Designing an antibody Fv against a Bacteroidales phage protein

A phenylalanine sits between a histidine and a leucine in a loop of this target, close in sequence to several acidic residues. Any binder that settles here has to deal with grease and negative charge side by side. The target is a phage protein from Bacteroidales, possibly one domain of it, and the binder is an antibody Fv with a heavy chain (HC) and a light chain (LC).

Target sequence: MKIDFRKIKVKDYDDKEMCLDISKEVGDSFLRHTSDYGEFDYGHEIFHHGLVEVNAQNAKAIKCYMEQEHFLALIKKAVFPLLDEIINPKNKEDKK

Starting design, HC then LC: VH: QVQLVESGGGVVKPGGSLRVSCVVSGFTISDYIMHWVRQAPGKGLEWVSSIYYDDDDINYAESVKGRFTISRDNAKNSLYLQMNSLRAEDTAVYYCARLINPLKPSSEDVPWGQGTLVTVSS VL: QAVVTQPPSVSGAPGQRVIISCTGSGSNIGLGDDVHWYQQLPGTAPKLLIYGNNNRPSGVPDRFSGSKSGTSASLAITGLQAEDEADYYCQSYDGEFIPVFGGGTKLTVL

The two are predicted to dock like this:
Amino acid sequence: MKIDFRKIKVKDYDDKEMCLDISKEVGDSFLRHTSDYGEFDYGHEIFHHGLVEVNAQNAKAIKCYMEQEHFLALIKKAVFPLLDEIINPKNKEDKK
Amino acid sequence: QVQLVESGGGVVKPGGSLRVSCVVSGFTISDYIMHWVRQAPGKGLEWVSSIYYDDDDINYAESVKGRFTISRDNAKNSLYLQMNSLRAEDTAVYYCARLINPLKPSSEDVPWGQGTLVTVSS
Amino acid sequence: QAVVTQPPSVSGAPGQRVIISCTGSGSNIGLGDDVHWYQQLPGTAPKLLIYGNNNRPSGVPDRFSGSKSGTSASLAITGLQAEDEADYYCQSYDGEFIPVFGGGTKLTVL
């Protein structure tokens, strides 16, 4: 599945939709937290191009490194459900 | 090692034009949202303009819209503010700045430059 | 237009605690936006003092602290010293991520 981190749709409290470019912030989260060369290169692709292939492994990494940063809750509310569906397609909110 | 150096300030008459510049070292300006912030003598800080990652994604304060143009030259790692139809109320020290990112606040600050004084007087 | 309000001045004696308030209109502070604080010594550029409501950059003394509650933020300075005499600005973002500065507060050390 491809995700373009230059075009993330978020909603404010008035249900107004915004399209945000968070590619630099997400890529930087890999730079600051990864010890893996493959993840370093993956983060570099997010940082400069935004559009990346996302599988269960990199979805976990994206979520993990974003959680270690100070992202706004409204951004996490837009991104994490997309990642959770890739990590566990059977994952339902009532499992927690 | 991070440095922002403004230049190009001076004295101009009302209705005149001036371009101020900011040369950046220590980071690549195309990777960050960059801002112009001004401070009139004895007054507070006032946001003027921002340029985002896409050079077409630009915002201006209402007081300068249509008169000022922000731009950058990524090859020179430089930020510019073209100021036209200048008014007395545009008299200020002009700073270029990398402010705290509202999407992901950083733990490290970026020092401001010294600013460049623009004086609009008849 | 989003407005962020600060008292124009505060004062305190050396060793005292002072608080500088920053109040938003609900279109900035109070929409989940962080508040940042700058110190401006006379004749100098602003310097980041507090970011993300309550975080100190490296080199800022721990007698400076920040907090946020609802639509208001506060900068607290304890153990007030003569060199703390400066202008202080809070800064937030509006709902379109445009920077908004408070009007500034002049701190006088008596």

The phenylalanine is Phe71, between His70 and Leu72. Residues are numbered sequentially along each chain, not by an antibody scheme. Every structure and verdict below is a structure prediction model's reading of the interface, not a lab result.

1. The first design carries two HC mutations in the third heavy loop, CDR-H3: N101S and L103V. The model finds no reliable placement for the starting Fv, so neither Asn101 nor Leu103 has a contact to its name. The double mutant scores below the start, which remains the working design. It has no dependable placement either, so the contacts cannot explain the drop.

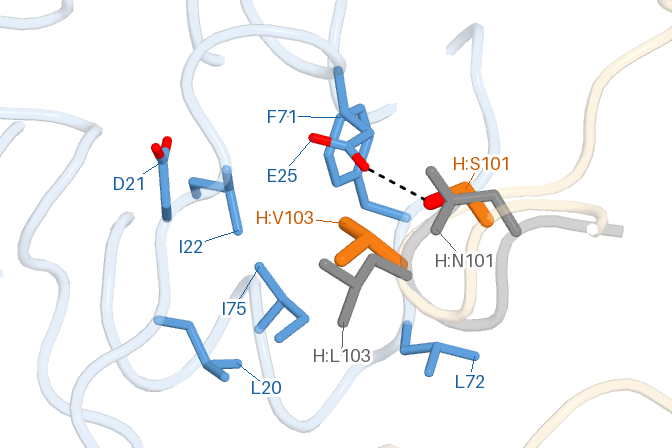
HC N101S and L103V, with the old side chains in gray, the new ones in orange and target residues including Leu20, Ile22 and Leu72 in blue. Only one of the repeated predictions is pictured each time, with dashes for its possible hydrogen bonds; the discussion ignores those that don't recur across predictions.

2. The same two CDR-H3 positions change again, now to HC N101H and L103I. The old residues still have no assigned partners on the target. This design comes out behind in the prediction, and the working design stays put. Isoleucine keeps leucine's size but branches differently; with no trustworthy pose, whether that matters is unknown.

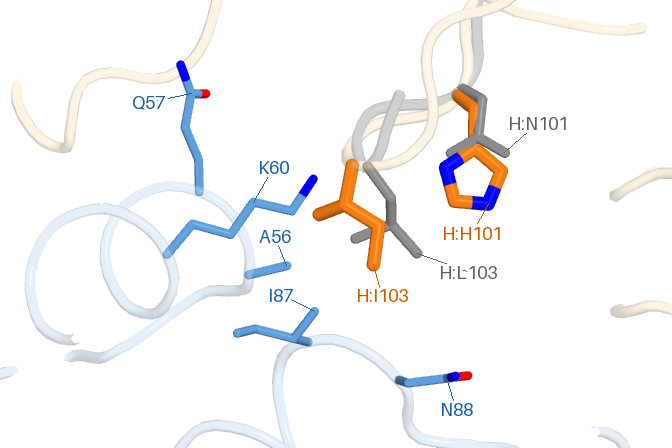
HC N101H and L103I, with the old binder laid onto the new pose near target residues Gln57, Lys60 and Asn88.

3. One mutation moves to the third light loop, CDR-L3: LC F97Y, which adds a hydroxyl to the aromatic ring. Phe97 has no established contact beforehand. The change is predicted to impair binding, so Phe97 is kept. Tyr97 gains no dependable contact, and the model offers no structural reason.

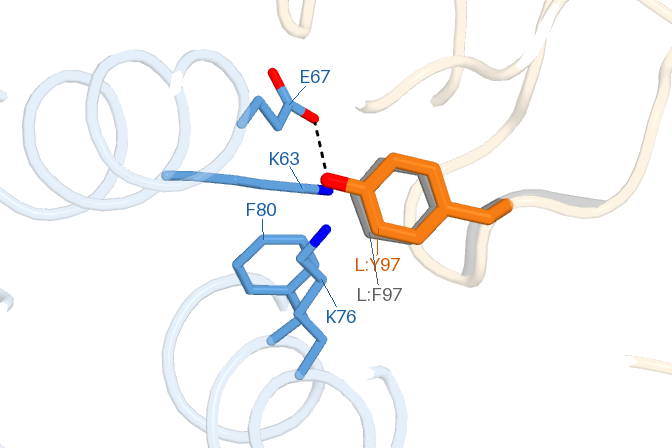
LC F97Y, with the old binder laid onto the new pose near target residues Lys63, Glu67 and Phe80.

4. Two mutations add bulk and positive charge: HC K104R in CDR-H3 and LC G30R in the first light loop, CDR-L1. Neither old residue has a settled partner. The pair scores below the working design, which is unchanged. Arginine keeps lysine's positive charge, so charge alone does not account for the result, and the two effects cannot be separated.

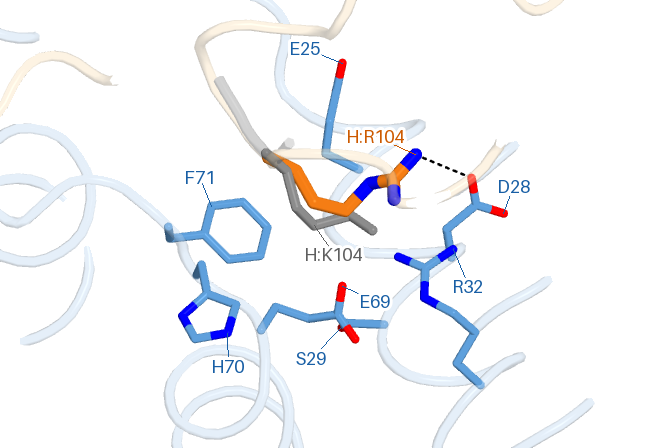
HC K104R, shown near target residues Glu25, Asp28, Glu69 and Phe71.

5. Four mutations arrive together: HC Y53G in the second heavy loop, CDR-H2; HC N101T and P105W in CDR-H3; and LC L31H in CDR-L1. None of the four original residues has a reliable contact. The combination is expected to reduce affinity and is dropped. The new residues find no dependable footing, and nothing shows which change does the harm.

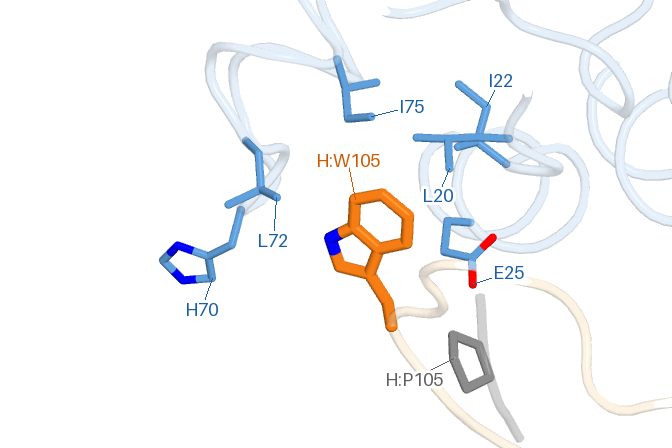
HC P105W, with the old binder laid onto the new pose near target residues Ile22, His70 and Leu72.

6. Another set of four follows: HC S30F in the first heavy loop, CDR-H1; HC K104S and P105G in CDR-H3; and LC G95N in CDR-L3. Again, the old residues have no assigned contacts. This design comes out behind, leaving the starting sequence as the working design. No trustworthy interface forms, so the blame cannot be divided.

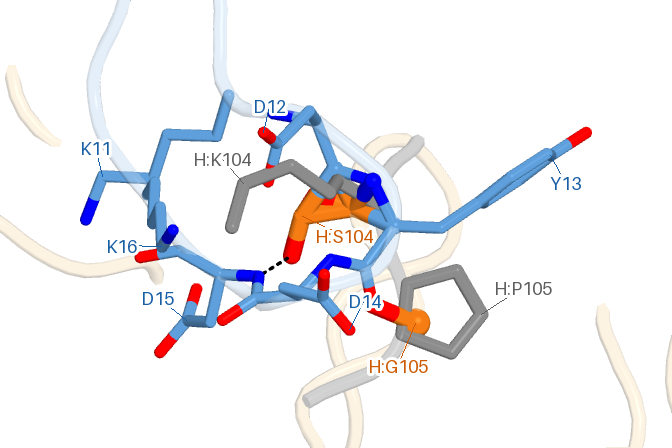
HC K104S and P105G, with the old binder laid onto the new pose near target residues Asp12, Tyr13 and Lys16.

7. A single mutation returns to the middle of CDR-H3: HC L103F. Leu103 still has no defined partner. The new design scores far above the old one and becomes the working design. A confident interface now appears, with Phe103 lying against the target's Leu20, Ile22, Glu25 and Ile75 while its backbone hydrogen-bonds with that of Leu72. The likely reason is that a large aromatic ring covers this greasy patch better than the smaller side chains of leucine, valine or isoleucine.

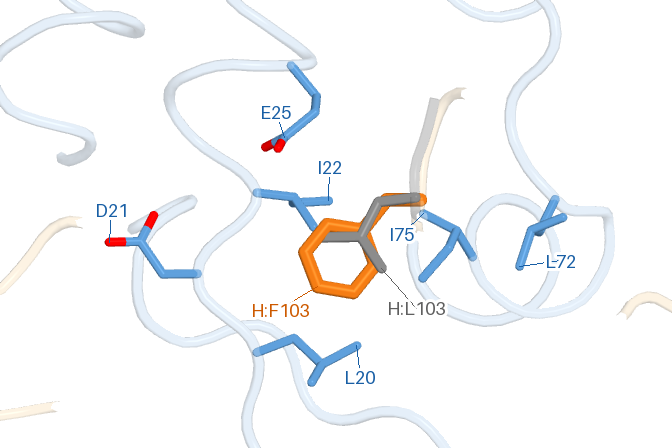
HC L103F, shown near target residues Leu20, Ile22, Glu25, Leu72 and Ile75.

8. Two mutations are added to that design: HC P105L in CDR-H3 and LC G30R in CDR-L1. Pro105 only grazes the target's His70, and Gly30 has no steady contact. The pair is predicted to improve binding and is carried forward. Leu105 now shares a backbone-to-backbone hydrogen bond with His70, while Arg30 makes slight contact with Tyr13 and Leu74. Leucine may help by relaxing a backbone that proline restrains, but the two mutations are not tested apart.

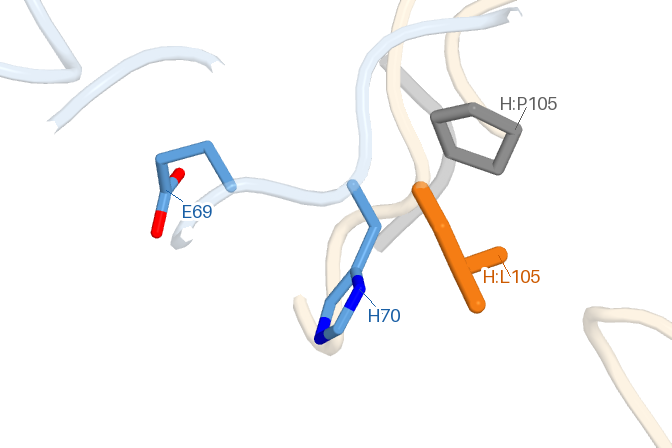
HC P105L, shown near target residues Glu69 and His70.

9. HC I29V trims one carbon from a CDR-H1 side chain that has no steady contact with the target. The design scores about level with the working design, so it is not adopted. Val29 stays clear of the target too. LC Asp33 picks up contact with Leu72, without a visible benefit. A small change away from the interface plausibly matters little.

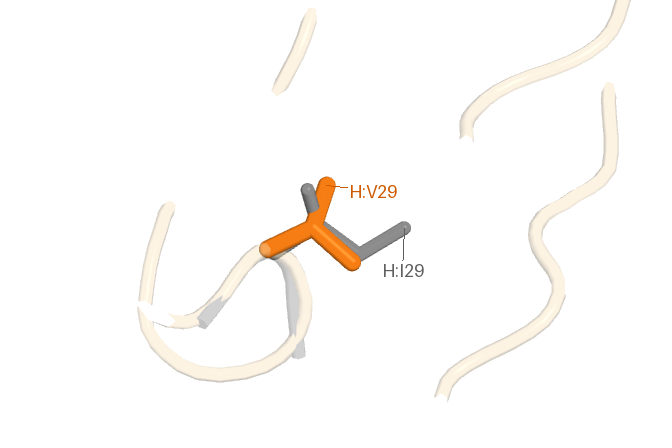
HC I29V, with no target residue close enough to be drawn.

10. HC I29V is tried again, this time with HC I100P in CDR-H3. Neither isoleucine steadily touches the target. The pair comes out ahead in the prediction, and both mutations are kept. Val29 and Pro100 make no steady contacts themselves, but HC Leu105 now rests against His70. Since I29V alone changes little, I100P is the likelier contributor, perhaps by stiffening the loop, though it is never tested alone.

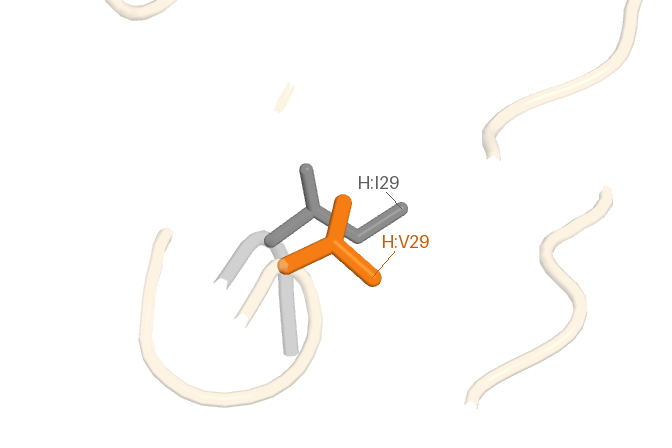
HC I29V in the design that also carries I100P, with no target residue close enough to be drawn.

11. Four mutations come at once: HC S30D and D31V in CDR-H1, HC N101S in CDR-H3, and LC D33L in CDR-L1. Asp31 forms a salt bridge with the target's Lys24 and lies against Phe47. Asn101 hydrogen-bonds to Glu25, Ser30 grazes Lys24, and LC Asp33 has no steady contact. The design scores far below the working design and is set aside. The confident placement disappears. Valine cannot replace Asp31's charge opposite Lys24, which may contribute, but the four effects remain tangled.

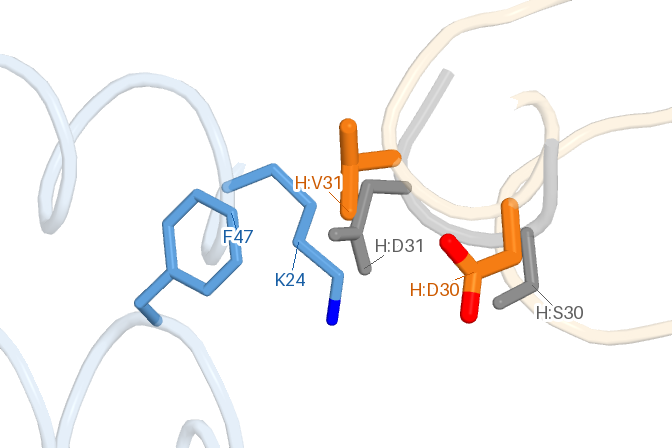
HC S30D and D31V, shown near target residues Lys24 and Phe47.

12. The next set combines HC Y53H in CDR-H2 with three LC mutations: D34G in CDR-L1, N55K in CDR-L2 and I98L in CDR-L3. Tyr53 touches Asp21, Lys24 and Glu25, with a hydrogen bond to Glu25; the three LC residues have no steady contacts. Together the mutations are expected to enhance affinity, and all four are kept. His53 preserves every one of Tyr53's contacts, and Lys55 just reaches His70. Elsewhere, HC Lys104 shifts from Glu25 toward Glu69, Leu105 reaches Leu72, and Ser106's side chain hydrogen-bonds to Glu69's backbone, while LC Phe97 lets go of Leu72. The gain may come from this rearranged CDR-H3, but no single mutation can claim it.

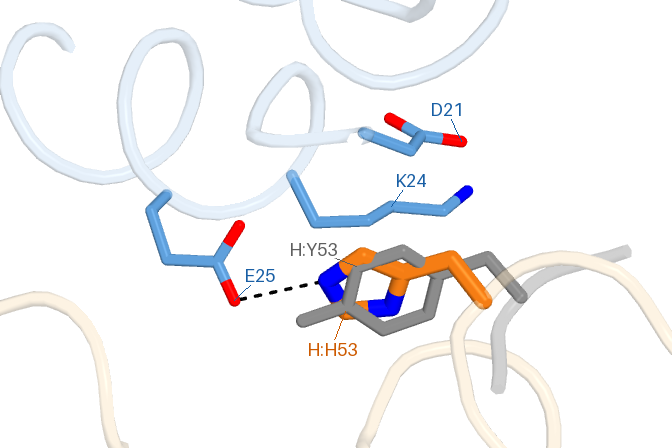
HC Y53H, shown near target residues Asp21, Lys24 and Glu25.

13. HC N101Y in CDR-H3 is paired with LC G34F in CDR-L1. Asn101 lies against Glu25 and hydrogen-bonds to it; Gly34 has no steady contact. This design falls far behind the working design in the prediction and is rejected. No reliable interface survives. Tyrosine is much larger than asparagine and may not fit beside Glu25, although G34F could share the blame.

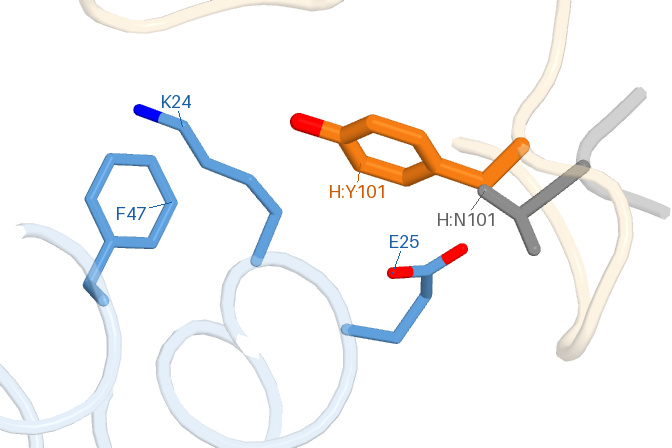
HC N101Y, shown near target residues Lys24, Glu25 and Phe47.

14. HC K104L is tested alone in CDR-H3. Lys104 forms salt bridges with Asp28 and Glu69 and also lies along Glu69 and Phe71. The mutation is predicted to impair binding severely, so lysine stays. Leu104 still touches Glu69 and Phe71 but has no charge to pair with the acids, the probable cause. Contacts from Leu105 to His70 and Ser106 to Glu69 also vanish, as does the salt bridge between HC Glu108 and Arg32.

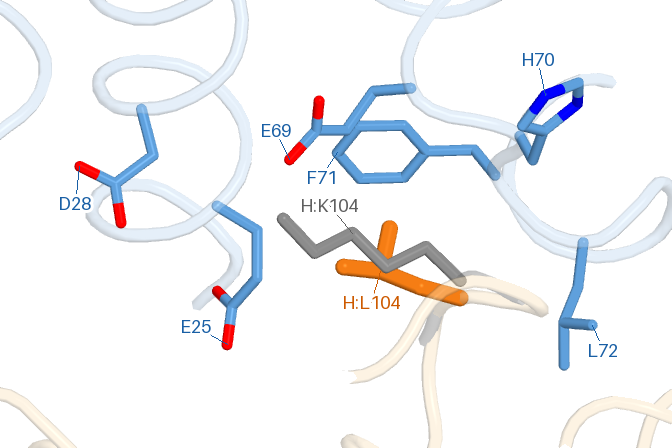
HC K104L, shown near target residues Asp28, Glu69, His70 and Phe71.

15. HC F103R, also alone, replaces the CDR-H3 ring with a long, positively charged side chain. Phe103 covers Leu20, Ile22, Glu25 and Ile75, and its backbone hydrogen-bonds with that of Leu72. The design scores far below the working design, which keeps its phenylalanine. The confident placement is lost. Arginine's charge probably sits poorly among the greasy residues, even with Glu25 nearby.

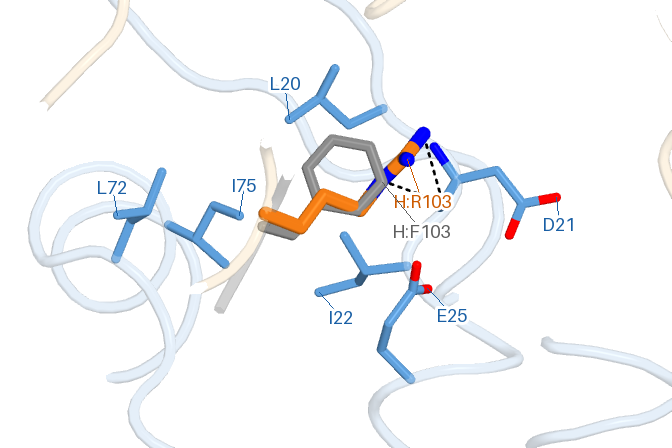
HC F103R, shown near target residues Leu20, Ile22, Glu25 and Ile75.

The best design overall is the one from the twelfth trial. It carries HC I29V, Y53H, I100P, L103F and P105L, with LC G30R, D34G, N55K and I98L, and it scores far above the start.

Final design, HC then LC: VH: QVQLVESGGGVVKPGGSLRVSCVVSGFTVSDYIMHWVRQAPGKGLEWVSSIYHDDDDINYAESVKGRFTISRDNAKNSLYLQMNSLRAEDTAVYYCARLPNPFKLSSEDVPWGQGTLVTVSS VL: QAVVTQPPSVSGAPGQRVIISCTGSGSNIRLGDGVHWYQQLPGTAPKLLIYGNNKRPSGVPDRFSGSKSGTSASLAITGLQAEDEADYYCQSYDGEFLPVFGGGTKLTVL

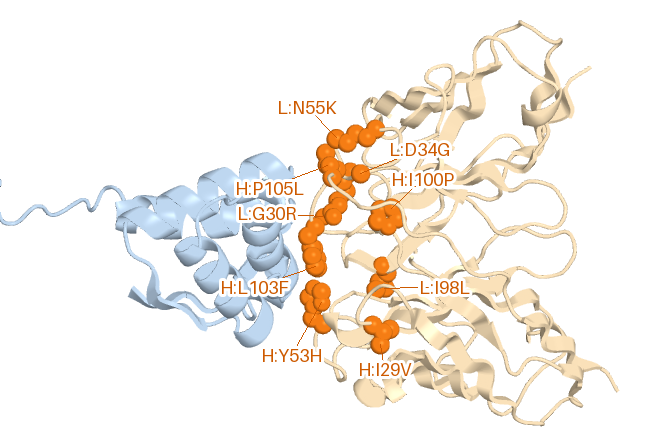
The whole final complex, with the target in pale blue, the binder in pale orange and the side chains that differ from the start as orange spheres.

What this target wants, as far as the predictions go, is a CDR-H3 that joins an aromatic anchor to a positive charge. At HC 103, they favor phenylalanine against Leu20, Ile22 and Ile75. Arginine alone there fares far worse, and valine and isoleucine do no better than leucine in mixed designs. At HC 104, they favor lysine facing Asp28 and Glu69. Leucine clearly fails there, while the arginine and serine results are clouded by companion mutations.

Around that core, the predictions favor a small polar asparagine at HC 101 beside Glu25; every replacement tried fares worse, though always in company. Asp31 suits Lys24, and either tyrosine or histidine at HC 53 can make the same contacts. Leucine at HC 105 appears in the better designs, but its own share is unproven. HC Ser106 and Glu108 add links to Glu69 and Arg32, while LC Glu96 pairs with Lys16. LC Phe97 covers Met18, Leu20 and Leu74, and tyrosine there scores lower. The main things to avoid are a charge in place of the Phe103 ring and an uncharged side chain in place of Lys104.